Mutational analysis of a nanobody designed against a tetratricopeptide repeat protein

The target was a tetratricopeptide repeat-containing protein from Gloeomargarita lithophora, with the sequence: MNLDANNAIAYTARSMARAFTKDFRGALEDANRAMQINPTNSDNYFVRGVAKMGLGDGVGGCGDLQTAANLGSAEARTTYQQLCR

The starting binder was a nanobody, numbered sequentially along its chain: QVQLQESGGGLVQPGGSLRLSCSASGSISDFISVGWYRQALGKQRELVANIGDGGITNYIDSVKGRFTISRDNAKNMVYLQMNSLKPEDTAVYFCNAVRLSEERSFRLEDYWGQGTQVTVSS

Modelled complex:
């Protein structure tokens, strides 16, 4: 296990925890850090989309949901279709 | 869970104003976003405006400067003040609320009202 992979997993997990506690700016920052390490993990785009919605950026949130869907997240595709189309 | 009910729609002349209200049957303070969508005849539903945690608002370009979204968490109400209405604003307007699921890891739950018709006659 390399340290960069563990860092990406930790940032993704903390991003989600921060979103659950309404620390949307912190969630956005951690999702961005995880993306620098693993740019194809759809979870990071999903959580950043949620964080953007919480910060009032519904348009940016929908862009990130679309990216997560395009990376294979069925959950993000469903959410995108309900909220963004 | 939470039920949303819109009111305030109707018929108005171009340039007129309407205020839409959305009443929630429970607390909306836990929601990450509340907002308004609209669907014109023969078109897909589109976001109009939303308000996030902390009161930050977002609007689509076609309504900026004309529409104002607000919420009153103490009364569980969301409002859309619509000024300078145009015929292209004619649509059914839906109230929407979004939260993170309590019962599942990291899922969004969305809630919708039944809609209220806004008609701007030429």

Every structure and binding outcome described here came from prediction rather than measurement.

The first variant, L108→F/D110→N, was predicted to be less sticky toward the target than its parent, the starting design. In the parent's CDR3, L108 lay against target F46, V50 and T79, and D110 against target L83. The variant could not be placed reliably on the target. A phenyl ring may have been too bulky for the leucine's site, but the lost charge at position 110 could also have contributed.

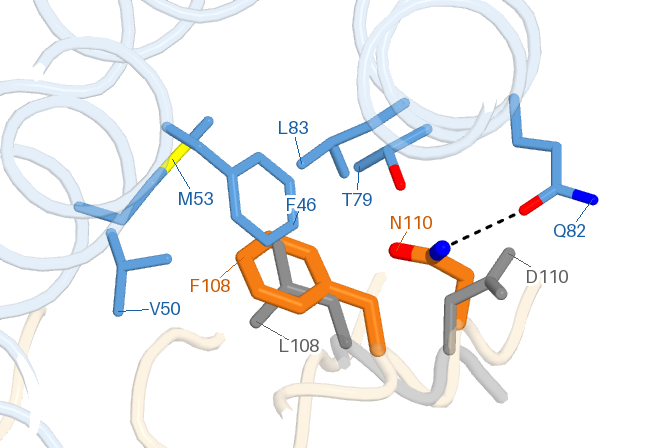
L108→F/D110→N near target F46, V50, T79 and L83, with old side chains in gray, new ones in orange and target residues in blue. These views use one predicted model apiece and draw its polar contacts as dashes; a bond that most other predictions lack is treated as absent in the text.

According to the prediction, N58→V/L108→D bound far worse than the parent. Binder N58, in CDR2, had only grazed target G56, G58 and V59, whereas L108 had occupied a largely nonpolar site. No dependable pose emerged. The cost of burying a carboxylate beside target F46 and V50 seemed the likelier cause, although the two mutations were not separated.

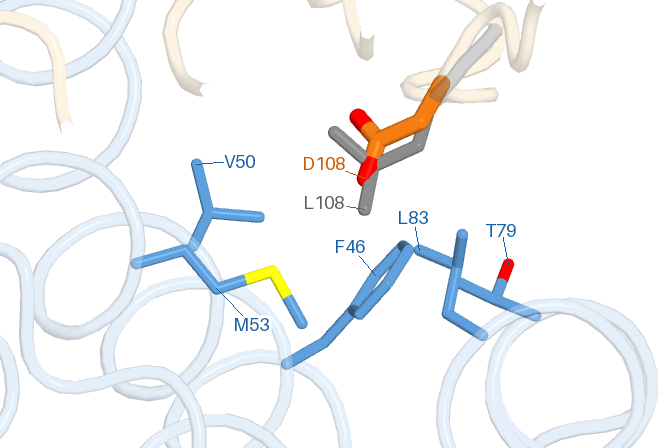
L108→D, with the variant laid onto the parent's pose, beside target F46, V50 and T79.

For F106→Q, the computed result was a large loss relative to the parent. The ring of F106, in CDR3, had covered a hydrophobic patch formed by target M16, A19, F20, F46, V47 and V50. The variant's binding mode was uncertain, and in this parent the polar amide apparently could not make up for the ring's packing.

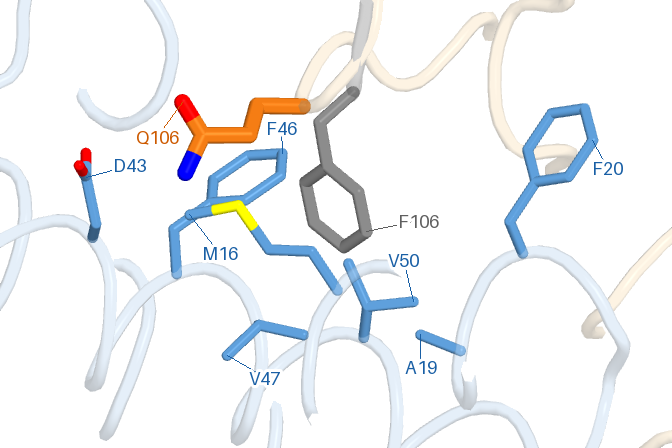
F106→Q among target M16, A19, F20, F46, V47 and V50.

S29→D/G52→R sharply reduced predicted binding. Binder S29, in CDR1, had made a backbone hydrogen bond to target K22, and G52, in CDR2, had brushed target M53, G54 and G56. There may have been no room for arginine in place of glycine, but without a trustworthy model or separate variants neither mutation could be blamed.

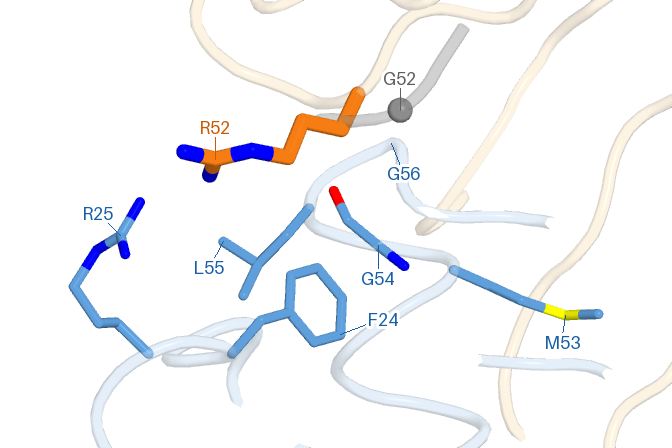
G52→R beside target F24, M53, G54 and G56.

The modelled effect of N58→D/R107→K was negligible, and the parent was kept. Binder D58 sat close to the like charge of target D57. In CDR3, K107 still rested against target E75 but lacked the salt bridge that arginine had formed. Both changes looked electrostatically unfavorable, so the contacts did not explain why they were tolerated.

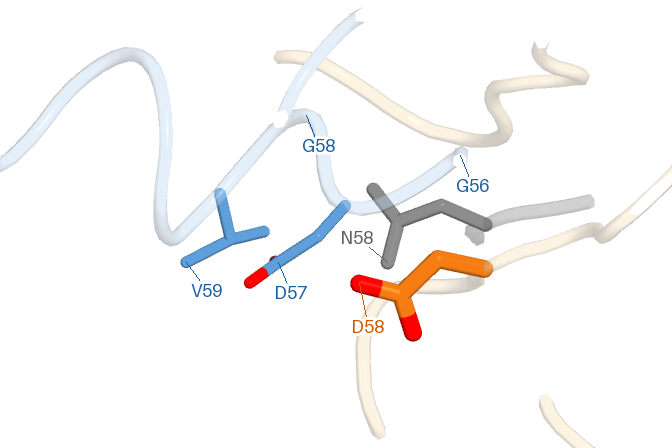
N58→D next to target G56, D57, G58 and V59.

D53→N made for a worse predicted binder. In CDR2, D53 had packed against target K22 and F24, formed a salt bridge with K22 and shared a main-chain hydrogen bond with target G54. The variant's contacts could not be assigned. Because asparagine keeps roughly the shape of aspartate without its charge, the loss suggested that the salt bridge mattered.

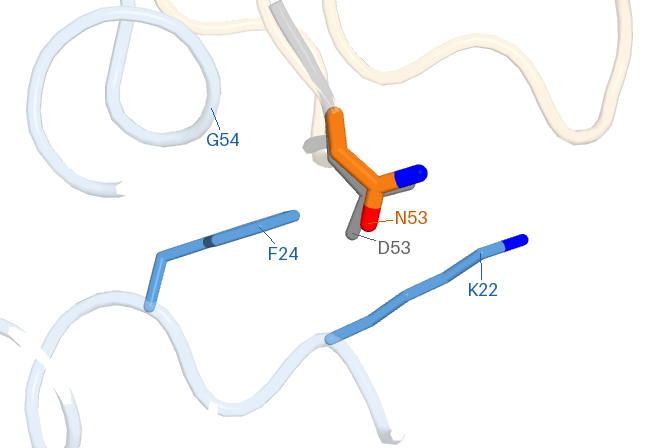
D53→N with target K22, F24 and G54.

D53→S/L108→I rendered the modelled binder less sticky, and left its position on the target unresolved. Serine removed the charge facing target K22, while isoleucine moved a branch point nearer the backbone at the site lined by target F46, V50 and T79. Either change could have been responsible.

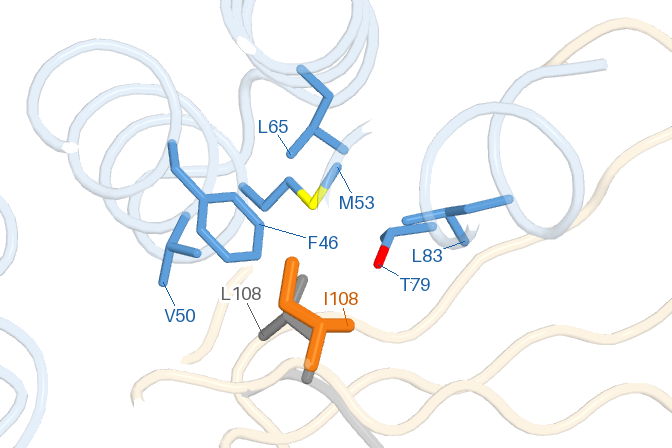
L108→I against target F46, V50, L65 and T79.

The F31→I/F106→I variant was predicted to bind worse than the parent. Binder F31, in CDR1, had made only marginal contact with target K22, whereas F106 had spanned the hydrophobic patch. The smaller isoleucine may have covered that patch less well, but no reliable structure was obtained, and an effect on the shape of CDR1 remained possible.

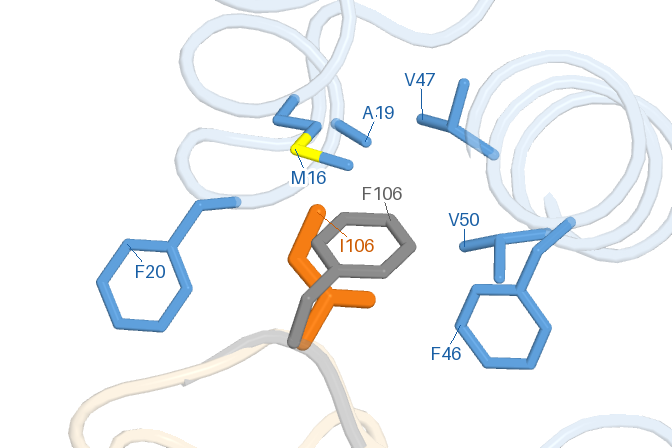
F106→I facing target M16, A19, F20, F46, V47 and V50.

With F106→R/D110→N, the result was a loss of computed binding. A charged side chain replaced the ring on the hydrophobic patch, and the binder's acid beside target L83 became an amide. The new contacts were uncertain, so a poor match between arginine and the patch was only one possible explanation.

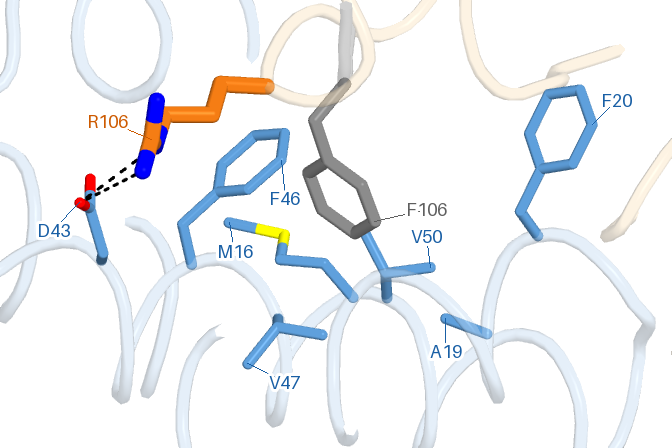
F106→R near target M16, F20, D43, F46 and V50.

In the prediction, D53→E/F106→T greatly weakened binding. Glutamate kept the charge that had paired with target K22 but carried it on a longer side chain, and threonine offered the hydrophobic patch much less surface than phenylalanine. Two contact sites were thus altered together, and no convincing complex was available to distinguish their effects.

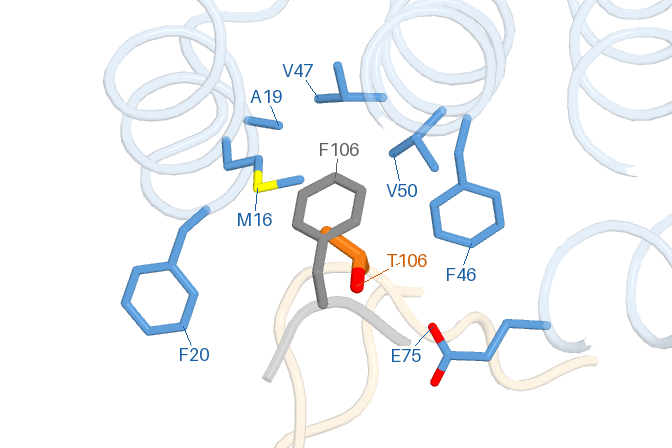
F106→T among target M16, F20, F46, V50 and E75.

S33→M/S105→G was predicted to be beneficial, and this variant replaced the starting design as the parent. In CDR1, S33 had scarcely reached target M53, whereas the longer, nonpolar M33 packed against both M53 and target G58. Binder position 105 made no persistent contact before or after, although glycine may have given CDR3 more freedom. Elsewhere in that loop, E102 gained contact with target F20 and L108 with target L65. The gain could not be assigned to either mutation alone.

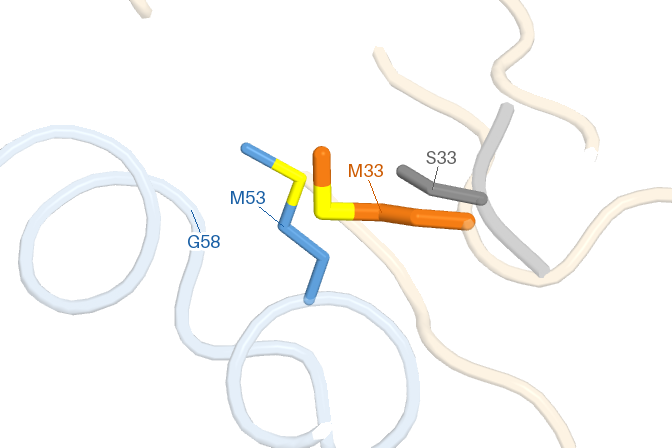
S33→M beside target M53 and G58.

Introduced into the new parent, F106→Q made for a far better predicted binder and was carried forward. Residue 106 left the hydrophobic patch and formed a backbone hydrogen bond to target E75. Binder R107 stopped packing against E75, settled against target M16 and gained a salt bridge with target D43. Framework R45 also acquired a hydrogen bond to the backbone of target R85, while binder L100 lost contact with target V50.

The same mutation had been strongly unfavorable in the starting design, so its effect depended on M33, G105 or both. One plausible reading was that the adjacent glycine let CDR3 rearrange, allowing R107 to cover part of the patch with its aliphatic stem while pairing its charge with target D43.

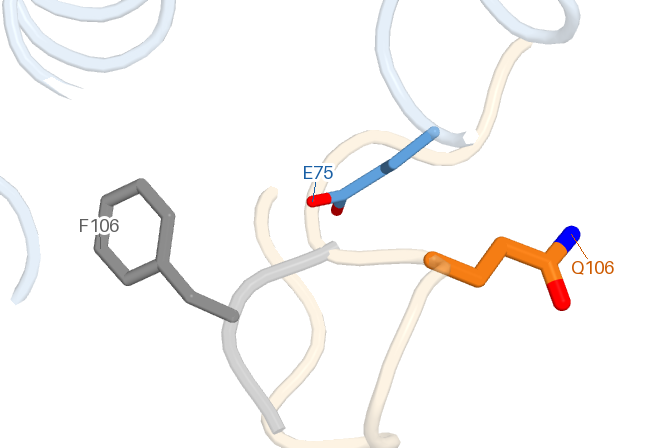
F106→Q and target E75, with the old binder laid onto the new pose.

S101→I/L108→I left the binder much less sticky in the prediction. In CDR3, S101 had only skimmed target F20, while L108 had nestled among target F46, V50, L65 and T79. The variant had no well-defined pose. Both variants containing I108 had now fared poorly, which suggested a preference for leucine's shape, although each carried a second mutation.

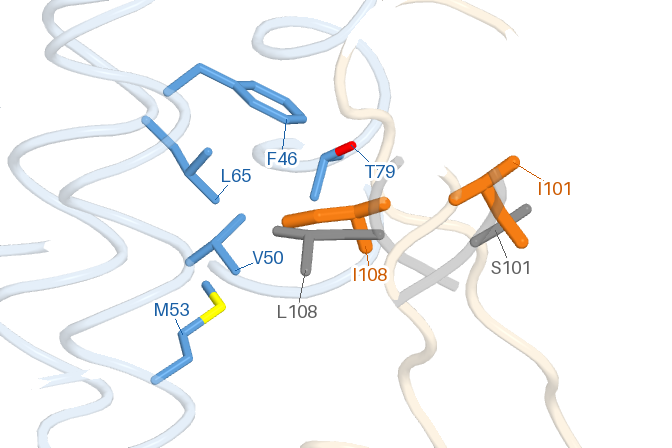
S101→I/L108→I with target F46, V50, L65 and T79.

The M33→N/Q106→F variant was computed to bind far worse than the parent. Binder N33 still touched target M53 and hydrogen bonded to its backbone, but lacked methionine's contacts with target G56 and G58. F106 returned to the hydrophobic patch, and binder R107 lost contact with target M16, as though the two competed for that surface. The hydrogen bonds from binder R45 and N50 to the backbones of target R85 and G58, respectively, also disappeared. Restored aromatic packing apparently did not offset these losses.

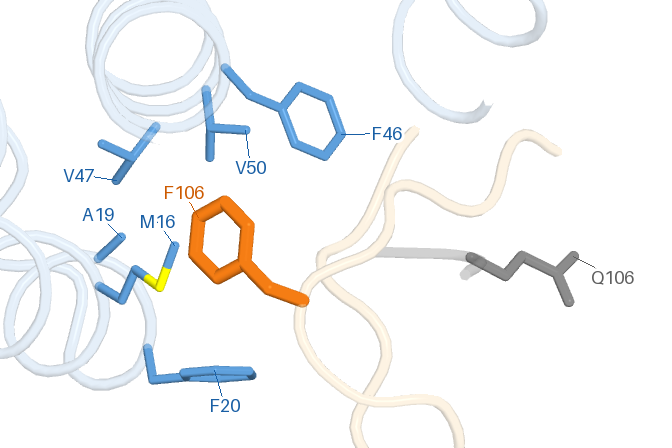
Q106→F near target M16, F20, F46 and V50, with the old binder laid onto the new pose.

For N96→S/R107→Y, predicted binding fell far below that of the parent. In CDR3, N96 had made only slight contact with target L83. R107, by contrast, had lain against target M16 and F46, formed salt bridges with target D43 and E75, and made a backbone hydrogen bond to E75. Tyrosine cannot form those salt bridges, a plausible cause of the loss, though the pose was unresolved and N96→S was not tested alone.

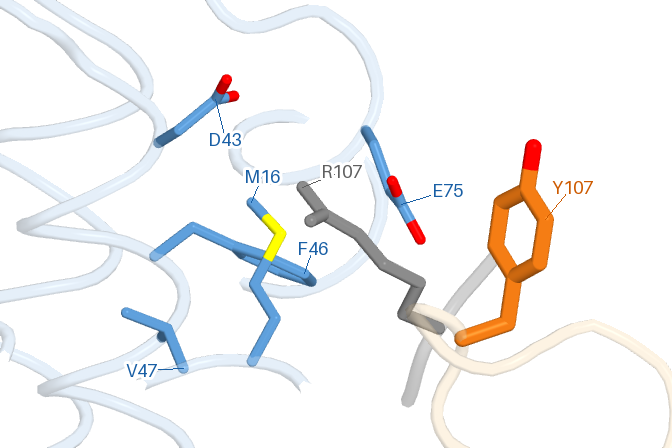
R107→Y among target M16, D43, F46 and E75.

E102→R/D110→P boosted predicted binding, and the variant became the parent. Both CDR3 positions kept their partners, with R102 against target F20 and P110 against target Q82 and L83. The new interaction was a hydrogen bond from framework W112 to the backbone of target Q82. Proline may have stiffened the end of the loop and positioned W112, and arginine may have suited the aromatic face of F20 better than glutamate, but their contributions were not isolated.

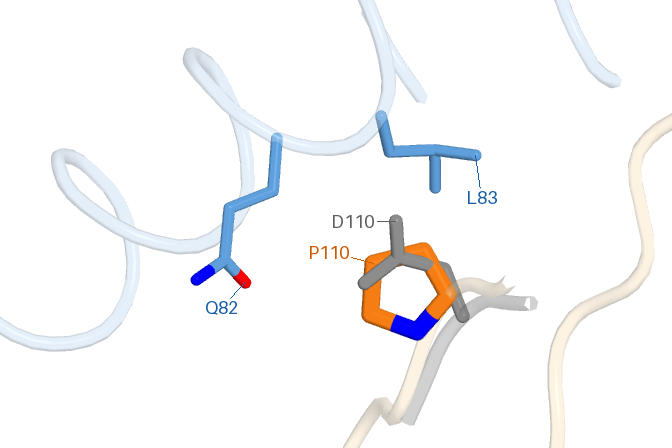
D110→P beside target Q82 and L83.

The computed verdict on N58→R/L100→V was strongly detrimental. Binder R58 turned a glancing contact into packing against target G56 and D57, with a salt bridge to D57. In CDR3, however, L100 had reached target A19, F20 and V50, and the shorter valine retained only F20. The lost hydrophobic packing may have outweighed the new ion pair, although a cost from R58 itself could not be excluded.

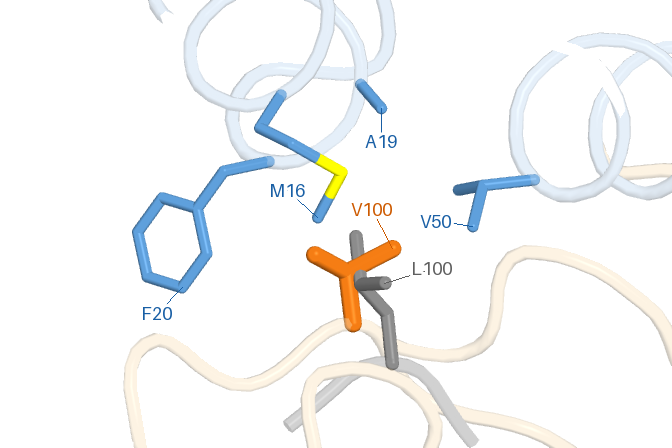
L100→V facing target M16, A19, F20 and V50.

R102→W/Q106→R made for an essentially unchanged binder in the prediction and was not retained. W102 lay against target F20 as arginine had, and R106 preserved the backbone hydrogen bond to target E75, an interaction that need not depend on a particular side chain. Framework Y37 gained a hydrogen bond to the backbone of target L83, with no evident net benefit.

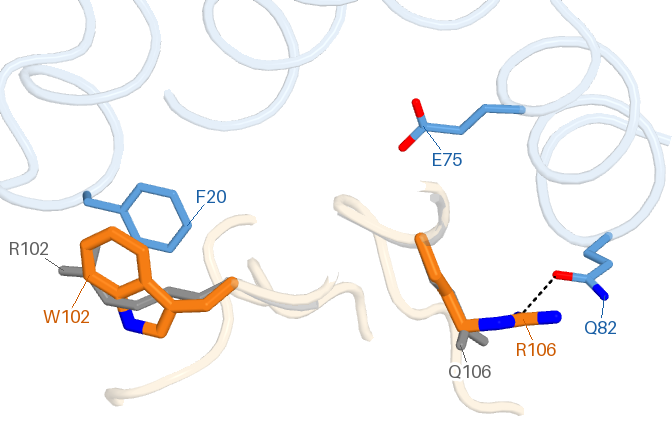
R102→W/Q106→R with target F20, E75 and Q82.

The best design overall therefore carried S33→M/E102→R/S105→G/F106→Q/D110→P. It was predicted to bind far better than the starting nanobody, through an interface modelled with confidence. Its sequence was: QVQLQESGGGLVQPGGSLRLSCSASGSISDFIMVGWYRQALGKQRELVANIGDGGITNYIDSVKGRFTISRDNAKNMVYLQMNSLKPEDTAVYFCNAVRLSRERGQRLEPYWGQGTQVTVSS

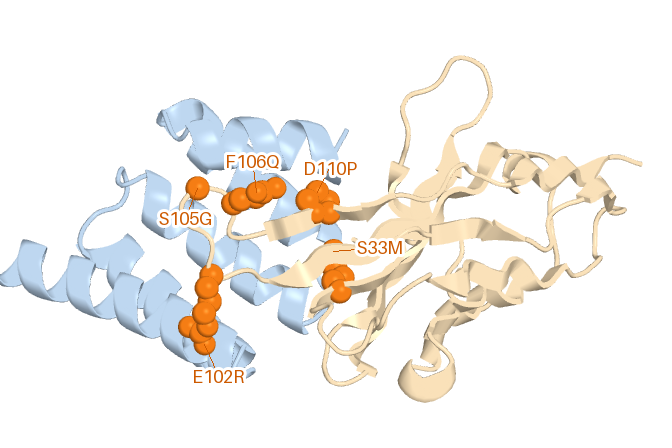
The final complex, with the target in pale blue, the binder in pale orange and side chains that differ from the start as orange spheres.

Taken together, the predictions favored a binder whose CDR3 covered the target's nonpolar helical surface and paired with the neighboring acids. Leucine was preferred at binder position 100, against target A19, F20 and V50, and at 108, against target F46, V50, L65 and T79, although the evidence for both came from double mutants. Arginine at 107 combined packing on target M16 and F46 with salt bridges to target D43 and E75. That arrangement arose with glutamine at 106 once M33 and G105 were present, and arginine at 106 was later tolerated alongside W102.

Around this core, the predictions favored aspartate at binder position 53, opposite target K22, and methionine at 33, against target M53, G56 and G58. They also favored a large side chain such as arginine or tryptophan at 102, over target F20, together with proline at 110, beside target Q82 and L83. Framework R45 and W112 added hydrogen bonds to the target's C-terminal backbone.

The changes to avoid, on these predictions, were neutralizing binder D53, shortening L100, placing an acidic, aromatic or β-branched residue at 108, and removing the charge at 107 once it engaged both acids. Position 106 had to be judged in context: phenylalanine was preferred in the starting design, but glutamine was strongly preferred in the presence of M33 and G105.